Mutating an antibody Fv against a Sphingomonadales glutamyl-tRNA amidotransferase

The antibody covers a mostly helical surface of glutamyl-tRNA amidotransferase from Sphingomonadales, where small alanines lie among charged side chains and glutamines. All structures and binding outcomes here are computational estimates, and none has been measured.

Target: MSATELKQRLRADLKAAVQARAADEARLLRVLIAALDNAEAVPGMQDNTSSRAFGDPSGEVARLELDTAATQAILTKERHERLTAAEDYERHGQDEPAQRLRDEAELIARYLD

Starting antibody: VH: QVQLLESGGKLVKPGGSLRLSCAASGFTFRNYNMIWIRQAPGKGLEWISYISALSRSKIYADSLMGRFTISRDNAKNSLYLQMNSLRTEDTAVYYCARNEFVVDPSGTVTNIIKHWGQGTLVTVSS VL: DIVMTQSPLSLPVTPGEPASISCRSSQSLLDEDGDIDLEWYLQKPGQSPQLLIYLASNRASGVPDRFSGSGSGTDFTLKISRVEAEDAGVYYCMQTLSLPFTFGGGTKVEIK

This is the structural model for those sequences.
């Protein structure tokens, strides 16, 4: 699944969650989309292979598109953080927040190869 | 290719119960939201139930009055509809359908219902 | 629930002539993203329904360009520029703004 297709699928699933009034799922999907969008933002990057004439007024910031490996790494990190936090809650007998985090980790796993 | 096959439709008496199944193949079932839609003979389409991919959201049409339960078994690629306290107005062909996303020419993403099963007939009659 | 009302209930059409089907919703179908959550379906005799139009005006893959959808707010129209024999069947609008999704009552297009 390409990075572009993954983001499209996440947005479609977000729309479905909103239609179903599944607030917790919608919140998680927004977090995942934001994580991918933030990873694509590259502040101050000039085109490293392009040249600009002296005095050129068009200095637009290049946008770094994620490849599949980078998107998988981001989702894997989000999943791992939730599983680790769930284990901590379970050690302290807080089963309801732990189960919530495990549910989120399972949702993220749907988008991993 | 994507295939959906409903089964379990038959003649039942009012007040009876029946469980419909929908066997899915040709896609990763656990990643898709699923829908039941019915059509009474000679009548229009009625959306009746929805289940999210992880079964955390289940939505029913108000007309069902709490008598039906949607469920899924992602390990068996199967969708179910448990129908209780059946009434004559529940007589219909029952379709299962898959939600899937599409991207329009402007880049807008939405979900559509493109893949439908052939349907299974439930008849509720004394 | 959002009520969807179609007119006419029945539409006899001479082949080669245009057809127009109306659909009205009990509330606006404009969602928070600015999309119009309205679909059109055709059910040919003896078949499962097939998607024609999504987001009010986009043709689904494989749908001939003689089909067009339009409308905004609560009023929507499906047009067939030149009806063919294979277009016979029942046309349904459906809102997808929120669950439960709801269909219109259908418009039966008959070829005279």
């Amino acid at each position: 699944m390409s990075a572009t297709e993954l983001k499209q699928r996440l947005r479609a699933d977000l729309k479905a969650a909103v239609q179903a009034r599944a607030a917790d799922e919608a919140r998680l999907l927004r977090v995942l989309i934001a994580a991918l969008d933030n990873a694509e933002a590259v502040p101050g990057m000039q085109d490293n292979t392009s040249s600009r004439a002296f005095g050129d007024p068009s200095g637009e910031v290049a946008r770094l598109e994620l490849d599949t490996a980078a998107t998988q790494a981001i989702l894997t990190k989000e999943r791992h953080e939730r599983l680790t936090a769930a284990e901590d809650y379970e050690r302290h007998g807080q089963d309801e927040p732990a189960q919530r985090l495990r549910d989120e980790a399972e949702l993220i796993a749907r988008y991993l190869d | 290719q994507v295939q959906l096959l409903e089964s379990g439709g038959k003649l039942v008496k009012p007040g009876g119960s029946l469980r419909l199944s929908c066997a899915a193949s040709g896609f990763t079932f656990r990643n898709y939201n699923m829908i039941w839609i019915r059509q009474a003979p000679g009548k229009g389409l009625e959306w009746i139930s929805y289940i999210s991919a992880l079964s955390r959201s289940k939505i029913y049409a108000d007309s069902l009055m709490g008598r039906f339960t949607i469920s899924r078994d992602n390990a068996k690629n199967s969708l179910y509809l448990q129908m209780n306290s059946l009434r004559t107005e529940d007589t219909a062909v029952y379709y299962c359908a898959r939600n899937e996303f599409v991207v329009d020419p402007s880049g807008t993403v939405t979900n559509i219902i493109k893949h439908w099963g052939q349907g299974t007939l439930v008849t509720v009659s004394s | 629930d959002i009520v969807m009302t179609q007119s006419p209930l029945s539409l006899p059409v001479t082949p080669g002539e245009p057809a127009s089907i109306s659909c009205r919703s009990s509330q606006s179908l404009l969602d928070e993203d600015g999309d119009i959550d309205l679909e059109w379906y055709l059910q040919k005799p003896g078949q499962s329904p097939q998607l024609l139009i999504y987001l009010a005006s986009n043709r689904a893959s494989g749908v001939p360009d003689r089909f067009s959808g339009s409308g905004s707010g609560t009023d929507f129209t499906l047009k067939i520029s030149r009806v063919e024999a294979e277009d016979a069947g029942v046309y349904y609008c459906m809102q997808t703004l929120s669950l439960p999704f709801t269909f219109g009552g259908g418009t039966k297009v008959e070829i005279k």

Numbering runs sequentially along each chain. Each step mutates the reference, meaning the best design so far, initially the starting antibody.

1. Heavy-chain A53G in CDR-H2 removes a methyl resting on target R110, while light-chain F101Y in CDR-L3 adds a hydroxyl to a ring against target Q19. Predicted binding is reduced. The tyrosine hydrogen-bonds to Q19, but the glycine hardly reaches R110. Lost packing or the cost of burying a hydroxyl could be responsible.

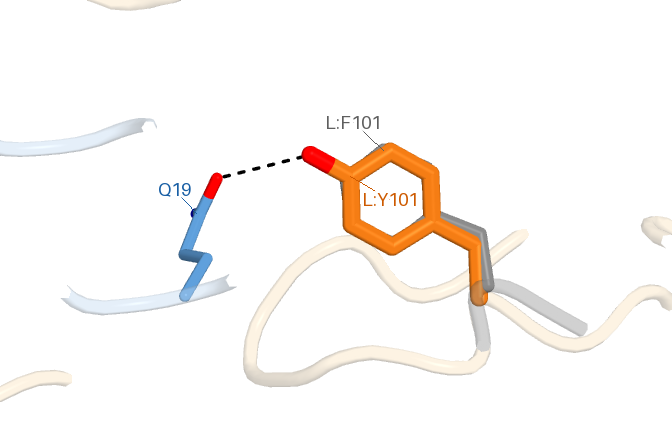
Light-chain F101Y beside target Q19, with the old side chain gray, the new one orange and the target blue. In every panel, a dashed line is a polar contact in that particular model; a bond that most other predictions lack is treated as absent in the text.

2. Heavy-chain N99D and F101W both fall in CDR-H3, where N99 has no lasting target contact and F101 lies across target Q8, R9 and A12. Predicted binding is essentially unchanged. The aspartate grazes target A16, and the tryptophan keeps only the R9 and A12 packing. Either ring apparently covers this patch adequately.

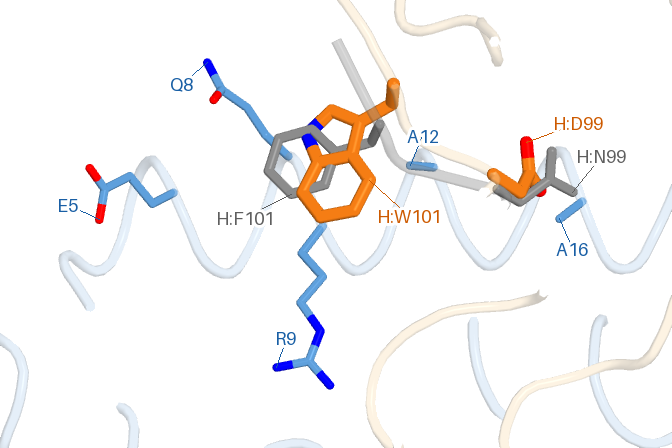
Heavy-chain F101W and N99D with target E5, Q8, R9, A12 and A16.

3. Heavy-chain Y50W enlarges a CDR-H2 ring on target A20, and light-chain D37Q neutralizes a CDR-L1 salt-bridge partner of target K15. The pair performs like the reference in silico. Tryptophan still covers A20, while light-chain D33 takes up a salt bridge to K15, suggesting that this acidic loop can replace a lost partner.

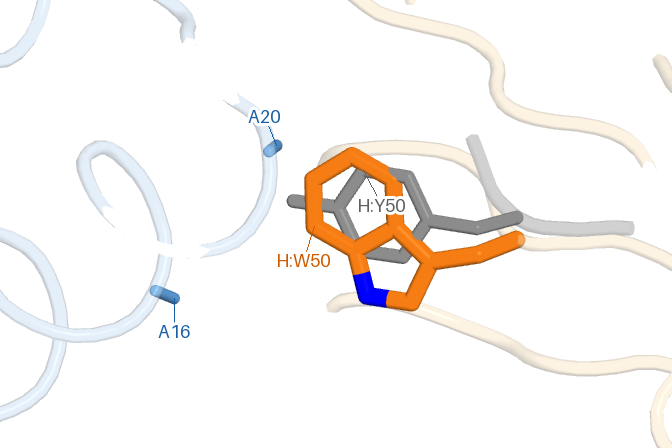
Heavy-chain Y50W with target A16 and A20.

4. Heavy-chain N31Q lengthens a CDR-H1 residue that meets target R9 through packing and a backbone hydrogen bond. Light-chain S98N alters one that skims target Q19 and R21. No clear change in affinity is predicted. The glutamine trades R9 packing for another backbone hydrogen bond, to target R110, perhaps an even exchange. The asparagine stays peripheral.

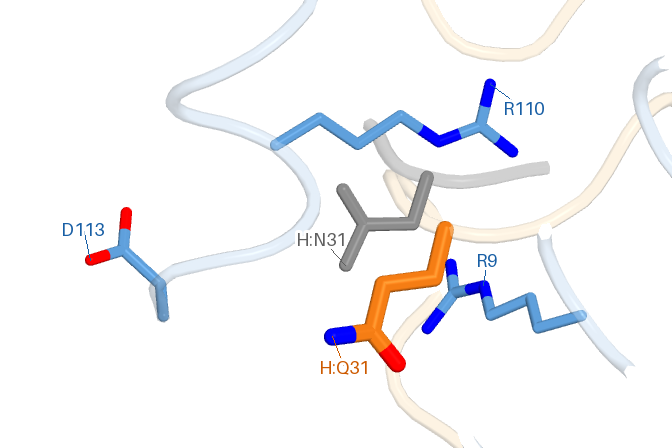
Heavy-chain N31Q with target R9, R110 and D113.

5. Heavy-chain N99Q and F101Y change the unengaged asparagine and the ring over target Q8, R9 and A12. Together they are predicted to stabilize the complex, and this design becomes the reference. Tyrosine keeps all three contacts, and glutamine just reaches target A16 and Q19. A more polar ring or longer reach may suit this surface, but the contacts offer no clear explanation.

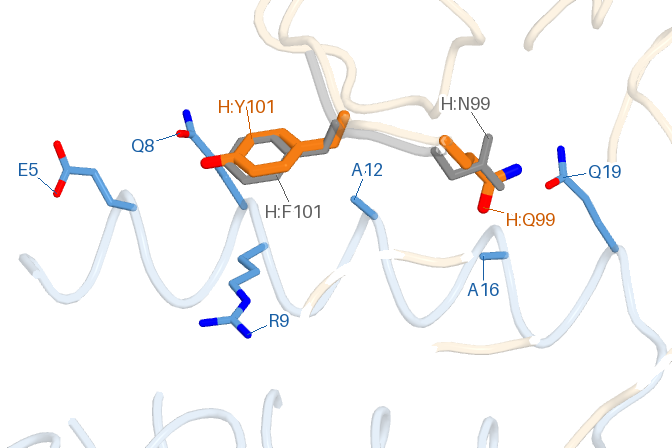
Heavy-chain F101Y and N99Q with target Q8, R9, A12, A16 and Q19.

6. Heavy-chain R56K replaces a CDR-H2 arginine that rests on target D103 and forms salt bridges with it and E106. Heavy-chain Q99E puts a charge at the fringe of target A16 and Q19. Predicted binding holds steady. Lysine preserves both bridges and glutamate remains marginal, which probably explains the tolerance.

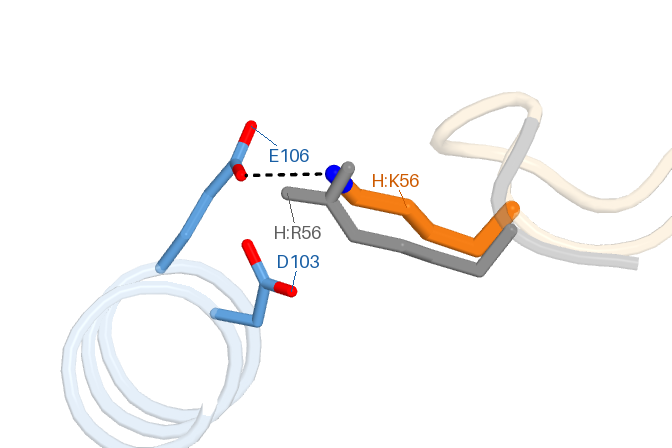
Heavy-chain R56K with target D103 and E106.

7. Heavy-chain L54G removes a CDR-H2 side chain lying against target E106 and R110. Light-chain L99M alters a CDR-L3 residue that covers target Q19 and A20 and hydrogen-bonds through its backbone to Q19 and R21. The variant is predicted to bind more tightly and becomes the reference. Glycine only brushes R110, while methionine retains the Q19 and A20 contacts. Light-chain S98 now bonds to R21, and heavy-chain I59 settles against A20. Removing a greasy side chain from charged surroundings may let the loops seat better, though neither mutation is tested alone.

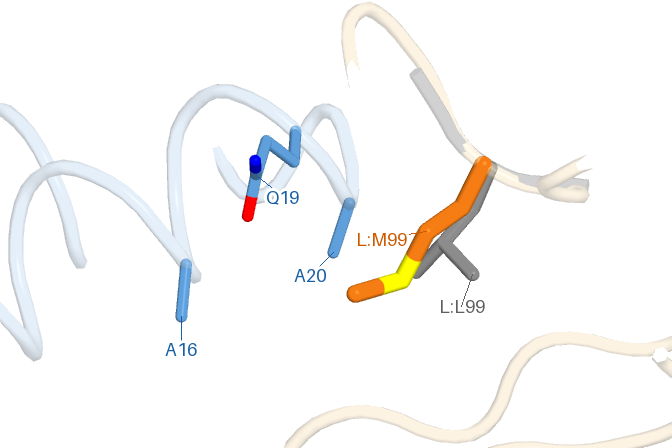
Light-chain L99M with target A16, Q19 and A20.

8. Heavy-chain Y101W enlarges the ring on target Q8, R9 and A12, while light-chain S98G removes the hydroxyl bonded to target R21. Computed binding stays about level. Tryptophan keeps the packing and adds a hydrogen bond to Q8, possibly offsetting the one lost at R21.

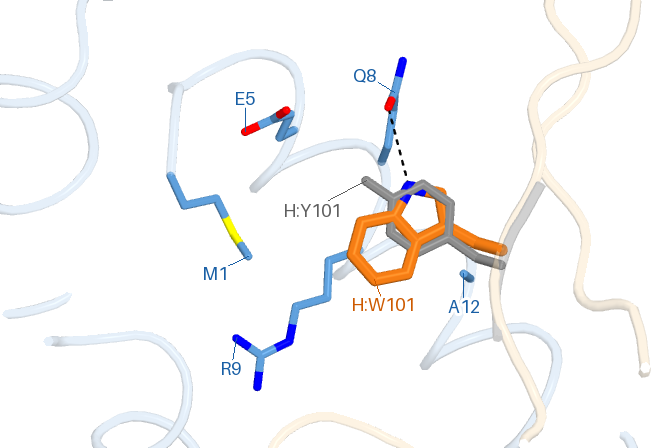
Heavy-chain Y101W with target M1, E5, Q8, R9 and A12.

9. Light-chain D37M and F101Q replace an acid paired with target K15 and the ring against target Q19. The variant is expected to bind about as well as the reference. Methionine lies against K15, light-chain D33 again supplies a salt bridge, and glutamine scarcely meets Q19. Neither original side chain appears essential.

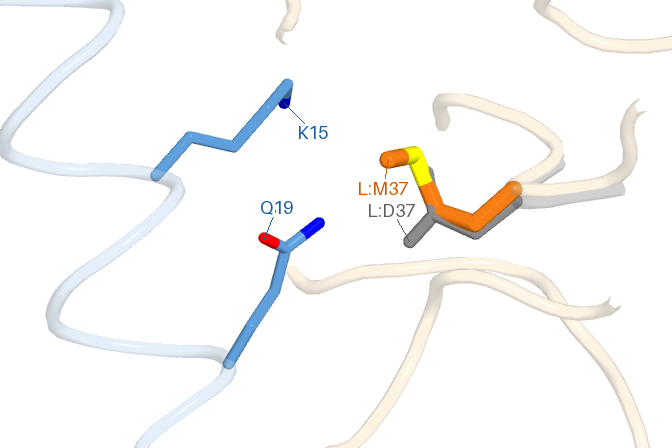
Light-chain D37M with target K15 and Q19.

10. Heavy-chain N31Q and R56Y change residues now resting on target R9 and D103, respectively. This design underperforms in silico. Yet glutamine gains a hydrogen bond to R9, and tyrosine one to the D103 backbone. Since N31Q is tolerated in step 4, a bulky ring beside this acidic patch is the likelier cause, although the backgrounds differ.

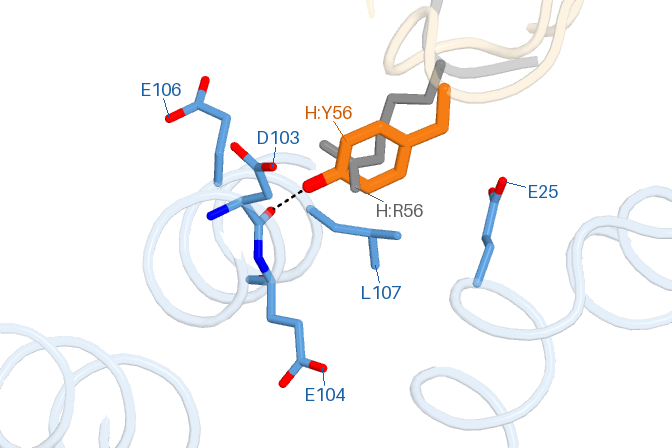
Heavy-chain R56Y with target E25, D103, E104, E106 and L107.

11. Heavy-chain R30K and N31D alter CDR-H1 neighbors, the first grazing target R110 and the second leaning on target R9. Predicted affinity is much the same. The lysine's backbone bonds to R110, and aspartate forms a salt bridge with R9. These interactions may only repay the cost of shedding water.

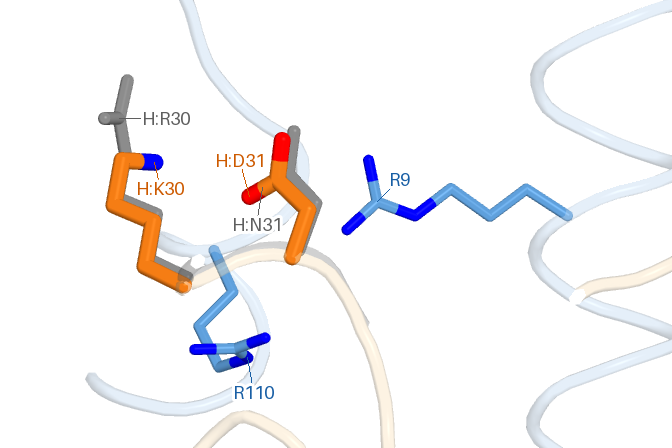
Heavy-chain N31D and R30K with target R9 and R110.

12. Heavy-chain R56S and light-chain F101N shrink the side chains against target D103 and Q19, respectively. The modelled complex is about as stable as before. Serine hydrogen-bonds to target E25, while asparagine makes no persistent contact. A positive charge therefore seems optional at heavy-chain 56.

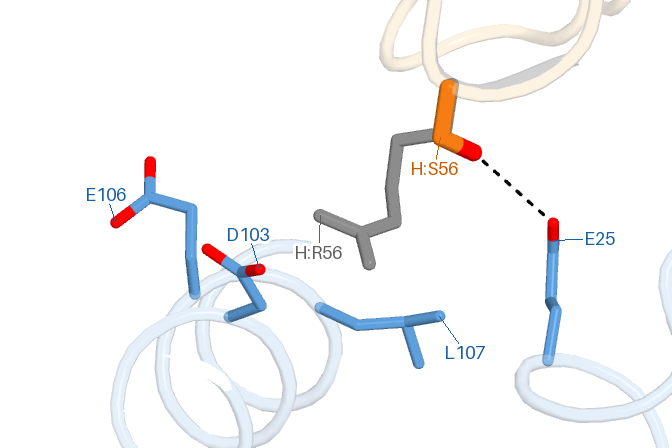
Heavy-chain R56S with target E25, D103, E106 and L107.

13. Heavy-chain Y50D replaces a ring now only brushing target A16 and A20, and light-chain L55D replaces a CDR-L2 leucine at the edge of target K15. The result is expected to be a weaker binder. Neither aspartate engages the target, and heavy-chain I59, V103 and T110 lose packing, although light-chain D33 gains a bridge to K15. One or both original residues may support the surrounding loops.

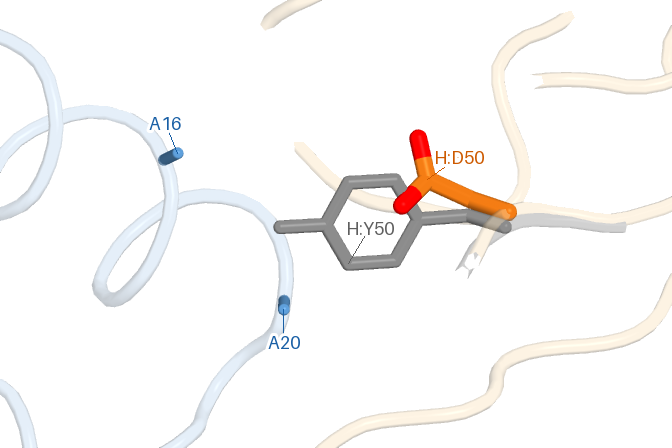
Heavy-chain Y50D with target A16 and A20.

14. Heavy-chain N111Q extends a CDR-H3 residue that sits on target A12 and bonds to its backbone. Light-chain L97N changes one that skims target Q19. The mutations are predicted to destabilize the complex. Glutamine keeps the A12 contacts and spreads onto target K15 and A16, while asparagine bonds to target R21. However, K15 loses its contacts with heavy-chain T110 and its salt bridge to light-chain D35, so the longer amide may crowd this site.

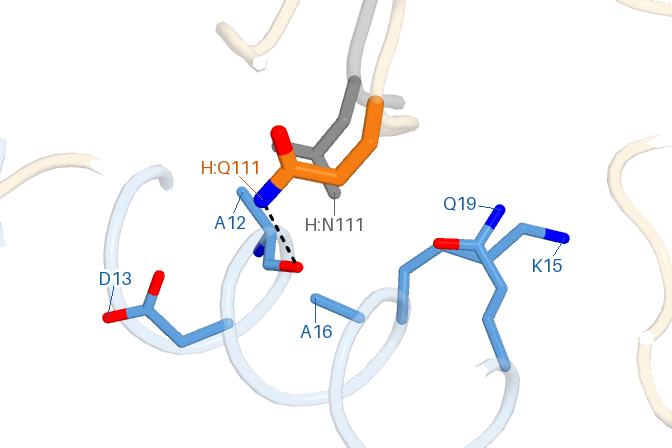
Heavy-chain N111Q with target A12, D13, K15, A16 and Q19.

15. Light-chain L55R and S98R replace the leucine near target K15 and the serine bonded to target R21. Predicted binding is roughly unchanged. Light-chain R55 finds no steady partner, R98 lies against R21 despite their like charges, and heavy-chain T110 releases K15. Flexibility and solvent screening may soften the repulsion.

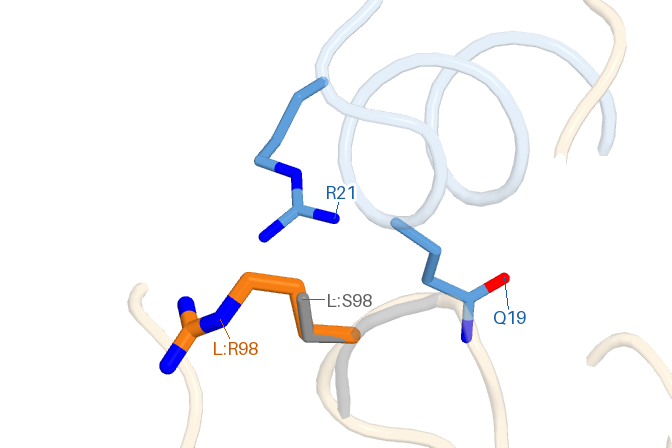
Light-chain S98R with target Q19 and R21.

The best design comes from step 7 and carries heavy-chain L54G, N99Q and F101Y with light-chain L99M. It is predicted to bind far more tightly than the starting antibody.

Final antibody: VH: QVQLLESGGKLVKPGGSLRLSCAASGFTFRNYNMIWIRQAPGKGLEWISYISAGSRSKIYADSLMGRFTISRDNAKNSLYLQMNSLRTEDTAVYYCARQEYVVDPSGTVTNIIKHWGQGTLVTVSS VL: DIVMTQSPLSLPVTPGEPASISCRSSQSLLDEDGDIDLEWYLQKPGQSPQLLIYLASNRASGVPDRFSGSGSGTDFTLKISRVEAEDAGVYYCMQTLSMPFTFGGGTKVEIK

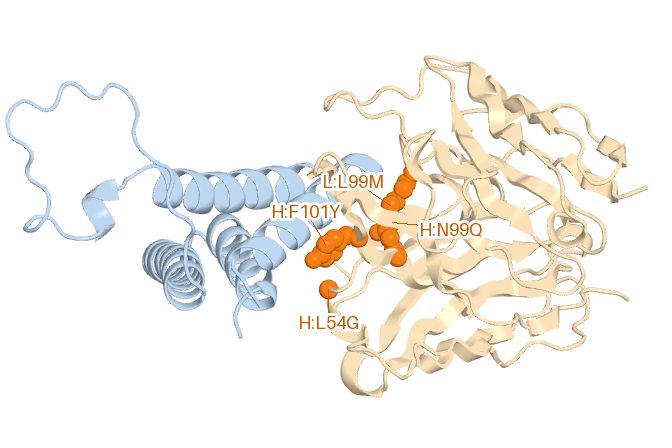
The final complex, with the target pale blue, the antibody pale orange and side chains that differ from the start as orange spheres.

The predictions favor an aromatic ring at heavy-chain 101 over target Q8, R9 and A12, with heavy-chain V103 and V109 packing alongside and the short amide of N111 bonding to A12's backbone. Target K15 is met by light-chain acids D31, D35 and D37, the last of which is replaceable. Target Q19 is held by backbone hydrogen bonds from light-chain T96 and M99, while M99 and heavy-chain I59 give target A20 hydrophobic cover. The favored mutations come as pairs: heavy-chain Q99 with Y101, and heavy-chain G54 with light-chain M99.

The predictions caution against a bulky ring at heavy-chain 56, acids at heavy-chain 50 and light-chain 55 together, heavy-chain A53G with light-chain F101Y, and heavy-chain N111Q with light-chain L97N. All of these warnings rest on paired mutations. Extra polar contacts often bring no predicted gain here, so preserve the existing packing and the network around target K15 first.